# Nanobody variants against a universal stress protein from Halalkalicoccus jeotgali

Target sequence (possibly a single domain): MIVAAAIDGGRSSGHLVSEAAELADALGRELHVIHVMEQADMKQGTGDVEGPDARSIKQQAKDIAADTSSATSADFTPIGLIGQPVREVIEYTKVTI

Starting nanobody, numbered sequentially along the chain: QVKLEESGGGSVQAGGSLRLSCAASGHTYSNYAMGWFRQVPGKEREGVARIDTSGGPTWYADSVRDRFTISQDNAKNTVYLQMNSLKLEDTAIYYCTLELGYGSASYSFVLVWGQGTQVTVSS

The predicted pose of the binder on its target:
């Protein structure tokens, strides 16, 4: 089981990651930091959500998760997803356990 | 330090009742939600019930509506799942969940799962 921290990449995301790291440590669980690229951000006709463009977009989201969390001293796994944030995070935690 | 402790699982005959408890201690967050998911071995977890401890609405899966009731004890940060009229298909591992940051202006939140408690319904 993991602690999942979903972040939007904004200025307060660092505080959320720090709180999530303390939770993960207290529970003896891995910390996964997740950024979800919303479909609205893809309205520019950039291609298929499931194709090669989707892989690049997931990597961009993963990079946002990693960058936002770079100040934490705790170990974490950065994850990039595409879709609606709450739905994608719930689905991710269902299968990663 | 934060703890998410589940209790109340066990075995019961069909038509019986059980009450699950989940204590979320050691945190001071003012905006959070708690809930229950269940998992039948070999299948995906499914949502069962959710309560917004800040006064938002409760939610129930259609399969448990009118049989299960979620409630809370704000003084102890504990939620309860009263399970009545239990059926064979209610047999599962029940997981407590804690969602921090619910109701913020952004989608940023933390999701924590409990270790699970077994509920077994037999004929």
């Amino acid at each position: 089981m993991i602690v999942a921290a979903a972040i939007d990449g904004g200025r307060s995301s660092g505080h959320l990651v720090s709180e999530a790291a303390e939770l993960a440590d207290a529970l003896g669980r891995e910390l996964h930091v997740i950024h979800v690229m919303e479909q609205a951000d893809m309205k520019q006709g950039t291609g298929d959500v499931e194709g090669p463009d989707a892989r690049s977009i997931k990597q961009q989201a993963k990079d946002i998760a990693a960058d936002t969390s770079s100040a934490t001293s705790a170990d974490f796994t950065p994850i990039g997803l595409i879709g609606q944030p709450v739905r994608e995070v719930i689905e991710y935690t269902k299968v990663t356990i | 330090q934060v703890k998410l402790e589940e209790s109340g699982g066990g075995s019961v005959q069909a038509g019986g009742s059980l009450r699950l408890s989940c204590a979320a201690s050691g945190h001071t967050y003012s905006n959070y939600a708690m809930g229950w998911f269940r998992q039948v071995p070999g299948k995906e977890r499914e949502g069962v019930a959710r309560i917004d401890t800040s006064g938002g609405p409760t939610w129930y899966a259609d399969s448990v509506r009118d049989r299960f009731t979620i409630s809370q004890d704000n003084a102890k940060n504990t939620v309860y799942l009263q399970m009545n009229s239990l059926k064979l298909e209610d047999t599962a591992i029940y997981y407590c969940t804690l969602e921090l940051g619910y109701g913020s202006a952004s989608y940023s939140f933390v999701l924590v799962w409990g270790q699970g408690t077994q509920v077994t319904v037999s004929s």

All structures and outcomes here are model predictions, and experiments might show otherwise.

## 1. Positions 109 and 110

With F to Y at position 109 and V to W at position 110, the modelled interface is far worse than that of the starting design, which remains the current lead. In its CDR3, F109 rests against target A6, V86 and V89, and V110 against target L16 and A20. The variant has no reliable pose, perhaps because these nonpolar sites cannot accommodate a hydroxyl or a bulky indole.

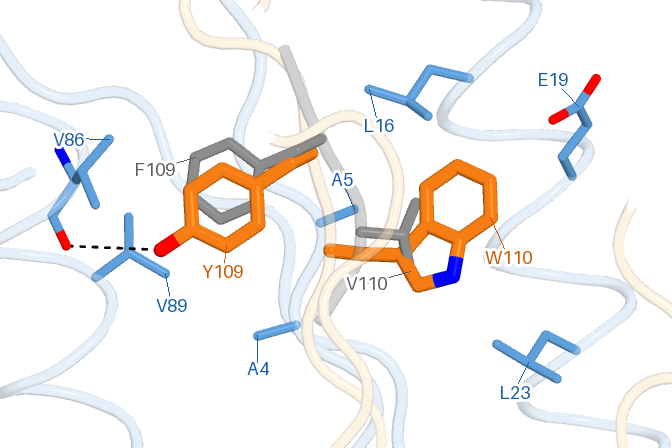
Edits at 109 and 110 (old side chains gray, new orange) near target L16, V86 and V89 (blue). In every panel, a dashed line is a polar contact in that particular model; the text goes by what most predictions agree on, which may be fewer bonds.

## 2. Positions 29, 107, 108 and 111

Under Y to S at position 29, Y to H at 107, S to F at 108 and L to P at 111, predicted binding is far worse. No dependable pose emerges. Binder L111 hydrogen-bonds backbone to backbone with the target strand at A4, a pairing that proline, lacking an amide hydrogen, could disrupt. Phenylalanine also removes the hydroxyl beside target D8.

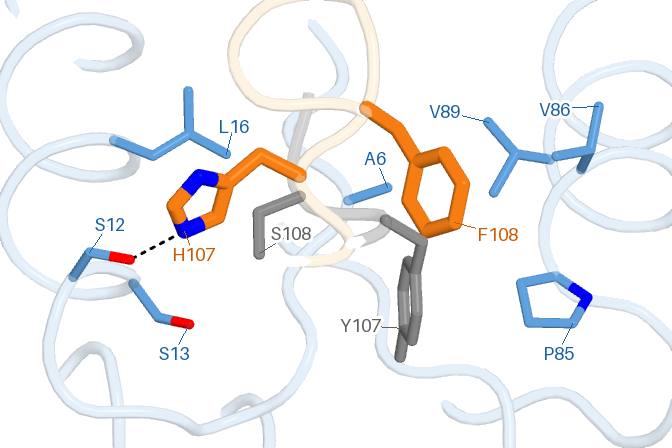
Edits at 107 and 108 near target S12, S13 and P85.

## 3. Positions 108 and 111

Changing S to N at position 108 and L to F at 111 makes the predicted hold far tighter. Binder N108 keeps the serine's hydrogen bonds to target D8, adds bonds to S12 and S13, and touches L16. Binder F111 retains target A4 and T93 and also reaches I90. A longer polar group and a broader nonpolar one may both contribute, and both enter the current lead.

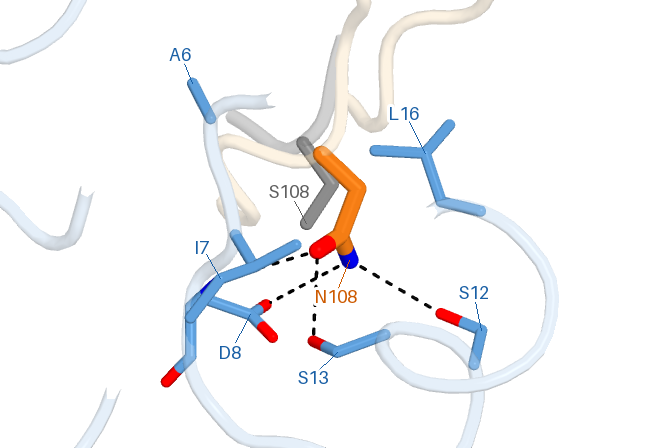
The edit at 108 near target D8, S12 and S13.

## 4. Positions 28 and 110

With T to S at position 28 and V to I at 110, the interface is likely better than the current lead's. Binder I110 keeps target L16 and A20 and extends to E19, so its extra carbon plausibly fills space along that helix. Neither residue at CDR1 position 28 makes a lasting contact here. Both edits carry forward.

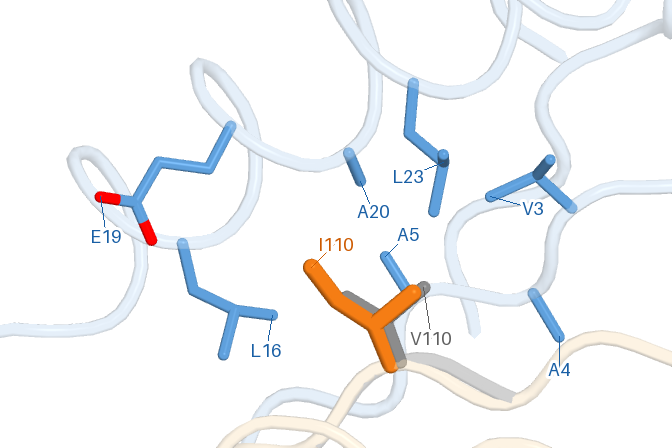
The edit at 110 near target L16, E19 and A20.

## 5. Positions 110 and 111

Under I to R at position 110 and F to L at 111, computed binding is far worse. The model cannot place the binder with confidence. Leucine at 111 is tolerated in the starting design, so suspicion falls on the long, charged arginine facing target L16 and A20.

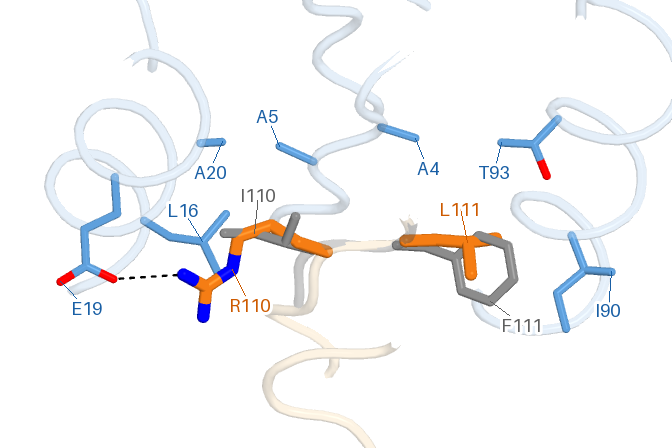
Edits at 110 and 111 near target L16, A20 and I90.

## 6. Positions 106 and 108

Changing S to N at position 106 and N to R at 108 loosens the predicted hold. Binder N106 leans on target D8, which serine only grazes. Binder R108 forms a salt bridge with D8 but gives up bonds to target S13 and the D8 backbone. The charge pair may not compensate for the asparagine's compact network.

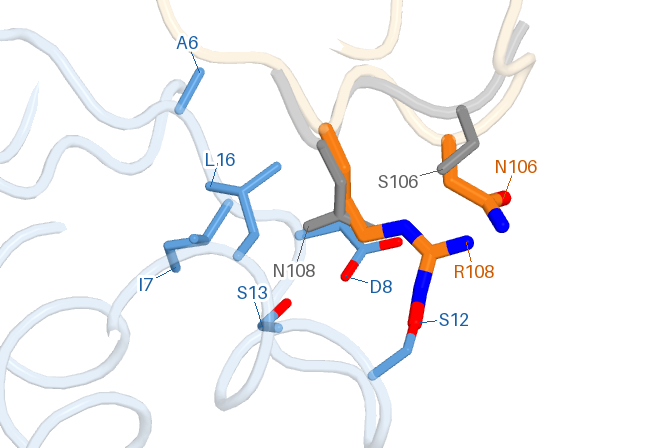
Edits at 106 and 108 near target D8, S12 and S13.

## 7. Positions 29, 108, 109 and 111

With Y to D at position 29, N to S at 108, F to Y at 109 and F to I at 111, the modelled interface is far worse. Binder D29 replaces a hydrogen bond to target E19 with a nearby like charge, and S108 loses target S12 and S13. Backbone pairing survives, but binder Y109 loses target V86 and V89, and I111 loses I90 and T93. Any of these could contribute.

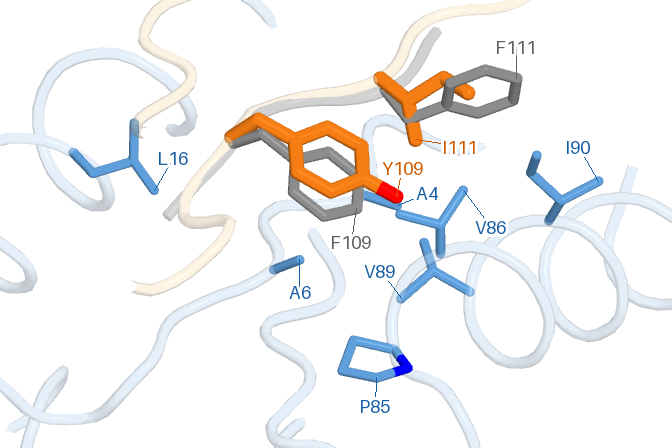
Edits at 109 and 111 near target V86, V89 and I90.

## 8. Positions 29, 107, 110 and 111

Under Y to W at position 29, Y to I at 107, I to G at 110 and F to L at 111, predicted binding is far worse. The pose becomes uncertain. Isoleucine cannot reproduce binder Y107's hydrogen bonds to target H35 and V36, and glycine leaves no side chain to cover target L16 and A20.

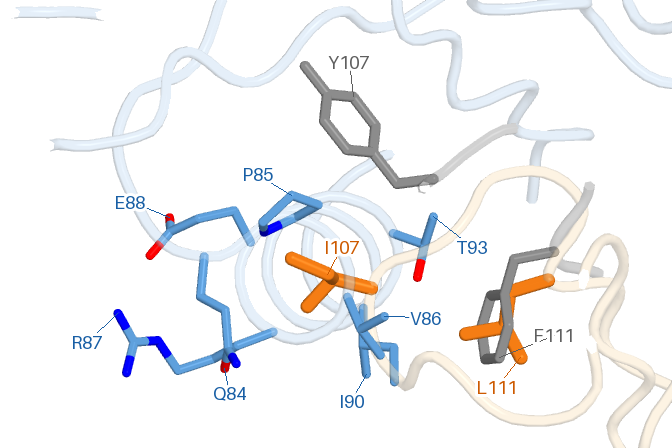
Edits at 107 and 111, overlaid on the earlier pose, near target P85, I90 and T93.

## 9. Positions 108 and 110

Changing N to S at position 108 and I to V at 110 gives a looser predicted hold. Both restore shorter starting residues: binder S108 loses target S12 and S13, and V110 loses E19. This suggests that the extra reach matters at one or both positions.

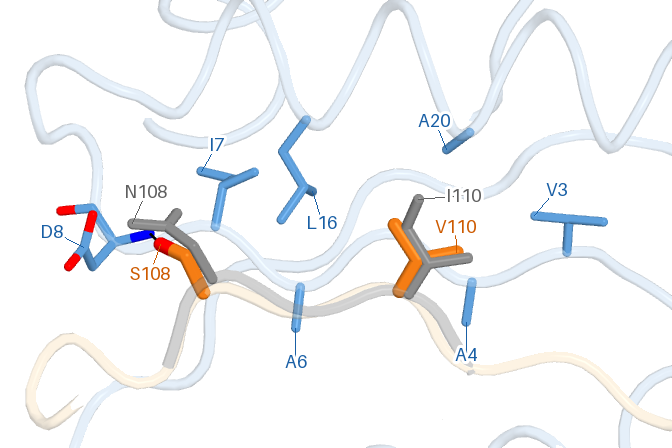
Edits at 108 and 110 near target D8, L16 and A20.

## 10. Positions 28, 109, 110 and 112

With S to K at position 28, F to V at 109, I to S at 110 and V to N at 112, the interface is likely far worse. No convincing complex forms. The CDR3 edits shrink or add polarity to side chains covering target V86, L16 and V3, plausibly eroding hydrophobic contact.

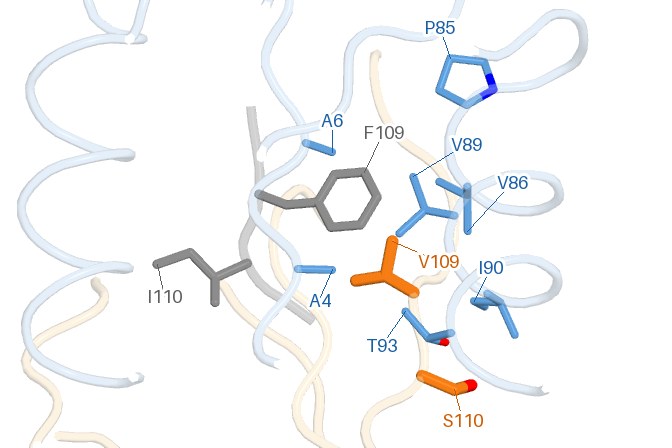
Edits at 109 and 110, overlaid on the earlier pose, near target A6, V86 and V89.

## 11. Positions 107 and 109

Under Y to F at position 107 and F to S at 109, computed binding is far worse. Binder F107 still meets target D8 and P85 but loses the bonds to H35 and V36. Binder S109 keeps its backbone bond to target A6 while abandoning V86 and V89. Strand pairing alone appears insufficient.

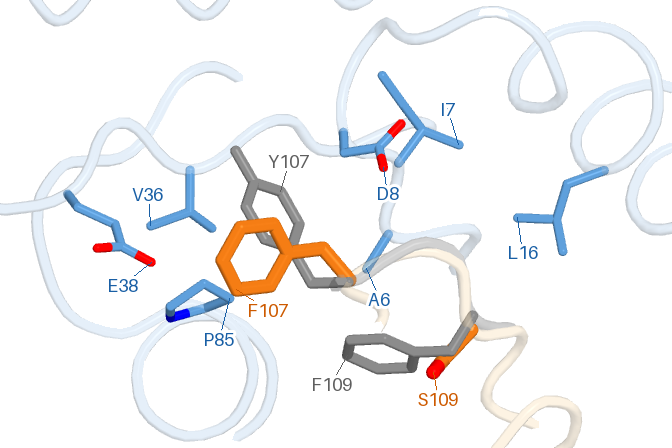
Edits at 107 and 109 near target A6, V36 and P85.

## 12. Positions 108 and 110

Changing N to S at position 108 and I to Y at 110 makes the predicted hold far looser. The binder's placement is unresolved. Since serine at 108 permits a pose elsewhere, the likelier cause is tyrosine crowding target L16 and A20.

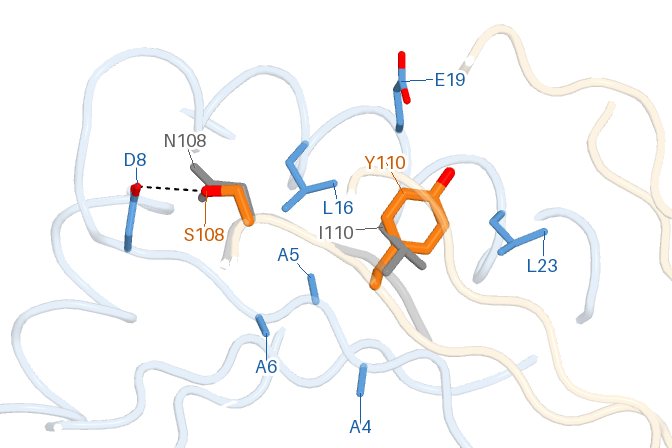
Edits at 108 and 110 near target D8, L16 and E19.

## 13. Positions 110 and 111

With I to M at position 110 and F to Y at 111, the modelled interface is far worse. Binder M110 keeps target E19 and A20 but loses L16, while Y111 retains the phenylalanine's contacts. An unpaired hydroxyl near target I90 could be costly, but the contacts do not explain so large a drop.

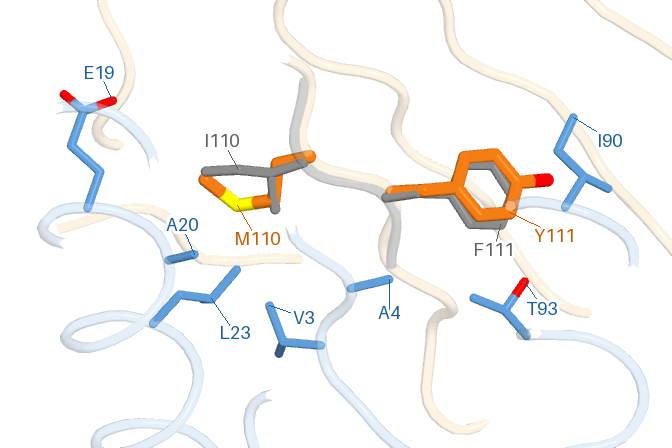
Edits at 110 and 111 near target A20, I90 and T93.

## 14. Positions 28, 108, 109 and 110

Under S to A at position 28, N to I at 108, F to E at 109 and I to L at 110, predicted binding is far worse. No trustworthy pose results. Polarity is probably mismatched, with isoleucine facing target D8 and S13, and glutamate facing V86 and V89.

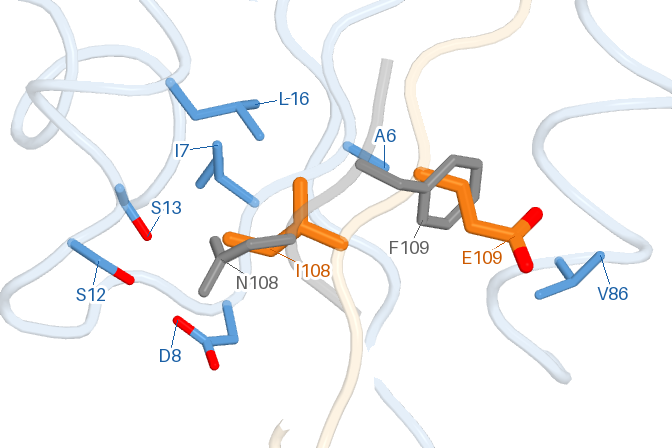
Edits at 108 and 109, overlaid on the earlier pose, near target D8, S13 and V86.

## 15. Positions 29, 100, 107 and 109

Changing Y to M at position 29, L to M at 100, Y to R at 107 and F to L at 109 greatly loosens the predicted hold. Binder R107 gains a salt bridge to target E38 but loses H35 and V36. Binder M29 leaves target E19, and L109 loses its side-chain contacts with A6, V86 and V89, suggesting that hydrophobicity alone is inadequate there. Position 100 only brushes target L23 either way.

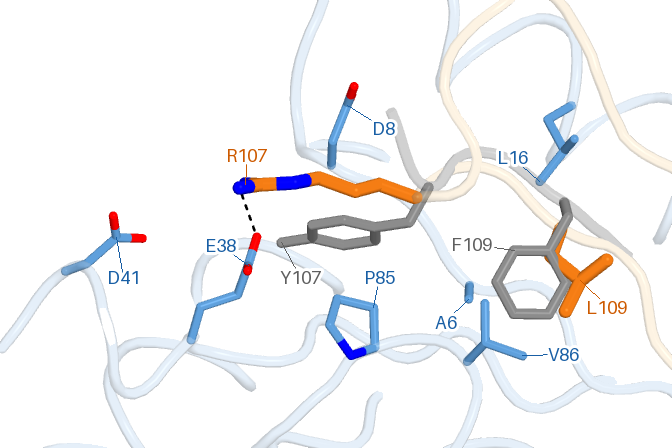
Edits at 107 and 109 near target E38, P85 and V86.

## 16. Positions 33, 102, 103 and 105

With A to D at position 33, Y to E at 102, G to S at 103 and A to D at 105, the interface is likely better. None of these CDR1 and CDR3 positions steadily touches the target, before or after. Binder Y107 trades its bond to target V36 for one to E38, and N108 loses target S12. The contacts leave the gain unexplained, though loop shape could matter. All four edits join the current lead.

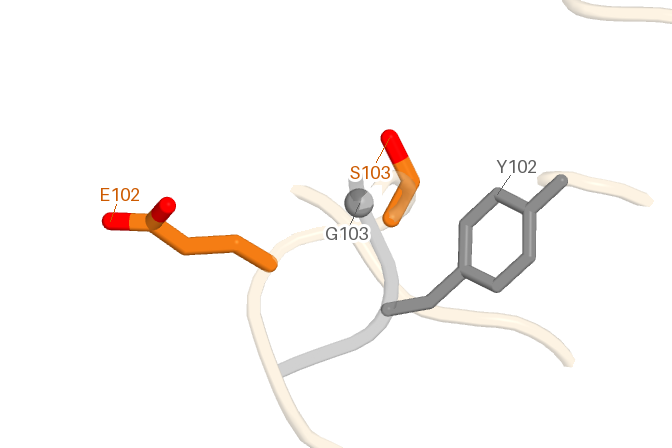
Edits at 102 and 103, with the old binder overlaid on the new pose and no target residue nearby.

## 17. Positions 52 and 99

Under D to S at position 52 and E to Q at 99, predicted binding is essentially unaffected. These CDR2 and CDR3 positions make no persistent target contact, which may explain why removing their charges matters little. The current lead stands.

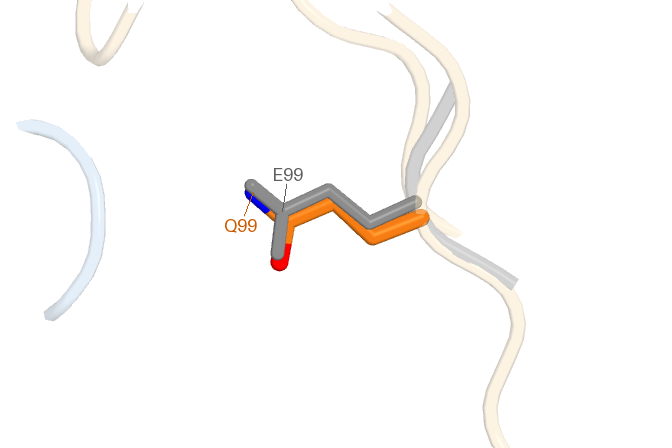
The edit at 99, with no target residue nearby.

## 18. Positions 107 and 108

Changing Y to M at position 107 and N to S at 108 loosens the predicted hold. Binder M107 only skims target A6 and D8, losing the tyrosine's contacts with E38 and P85. Binder S108 keeps just its bond to the target D8 backbone. Both losses plausibly contribute, and neither edit is kept.

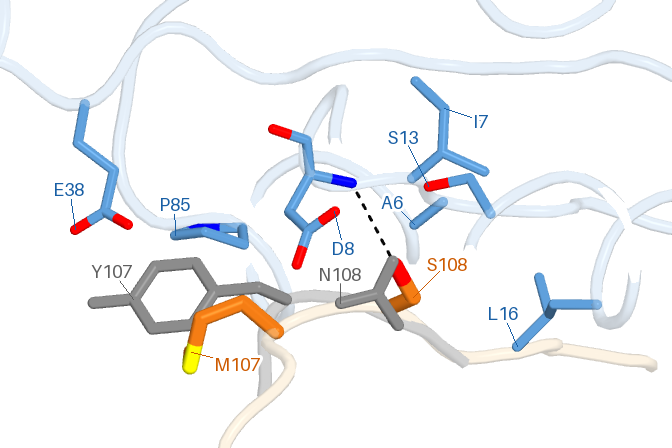
Edits at 107 and 108 near target D8, E38 and P85.

## Final design and target preferences

Variant 16 is the best overall, with a confidently modelled interface and predicted binding far better than at the start. It combines the edits of variants 3, 4 and 16.

Final sequence: QVKLEESGGGSVQAGGSLRLSCAASGHSYSNYDMGWFRQVPGKEREGVARIDTSGGPTWYADSVRDRFTISQDNAKNTVYLQMNSLKLEDTAIYYCTLELGESSDSYNFIFVWGQGTQVTVSS

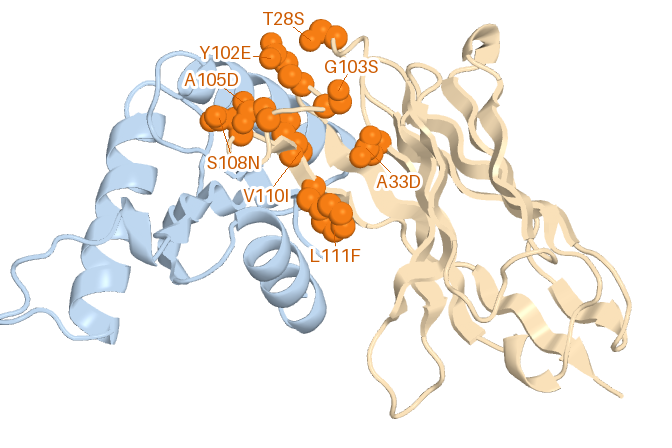
The final complex, with the target pale blue, the binder pale orange and side chains changed from the start as orange spheres.

The predictions favor a CDR3 that pairs its backbone with target A4 and A6 and matches each neighboring surface. That means tyrosine at 107 against target D8, E38 and P85, and asparagine at 108 bonding to D8 and S13. The nonpolar sites favor phenylalanine at 109 against V86 and V89, isoleucine at 110 against L16 and A20, and phenylalanine at 111 against I90 and T93. Binder Y29, V112 and framework W113 add contacts with target E19, V3 and T93, respectively.

Because edits come in groups, these individual preferences are inferences. The predictions disfavor replacing F109, placing bulky, charged or tiny residues at 110, introducing proline into the paired strand, putting an acid beside target E19, and trading the contacts of 107 or 108 for a salt bridge.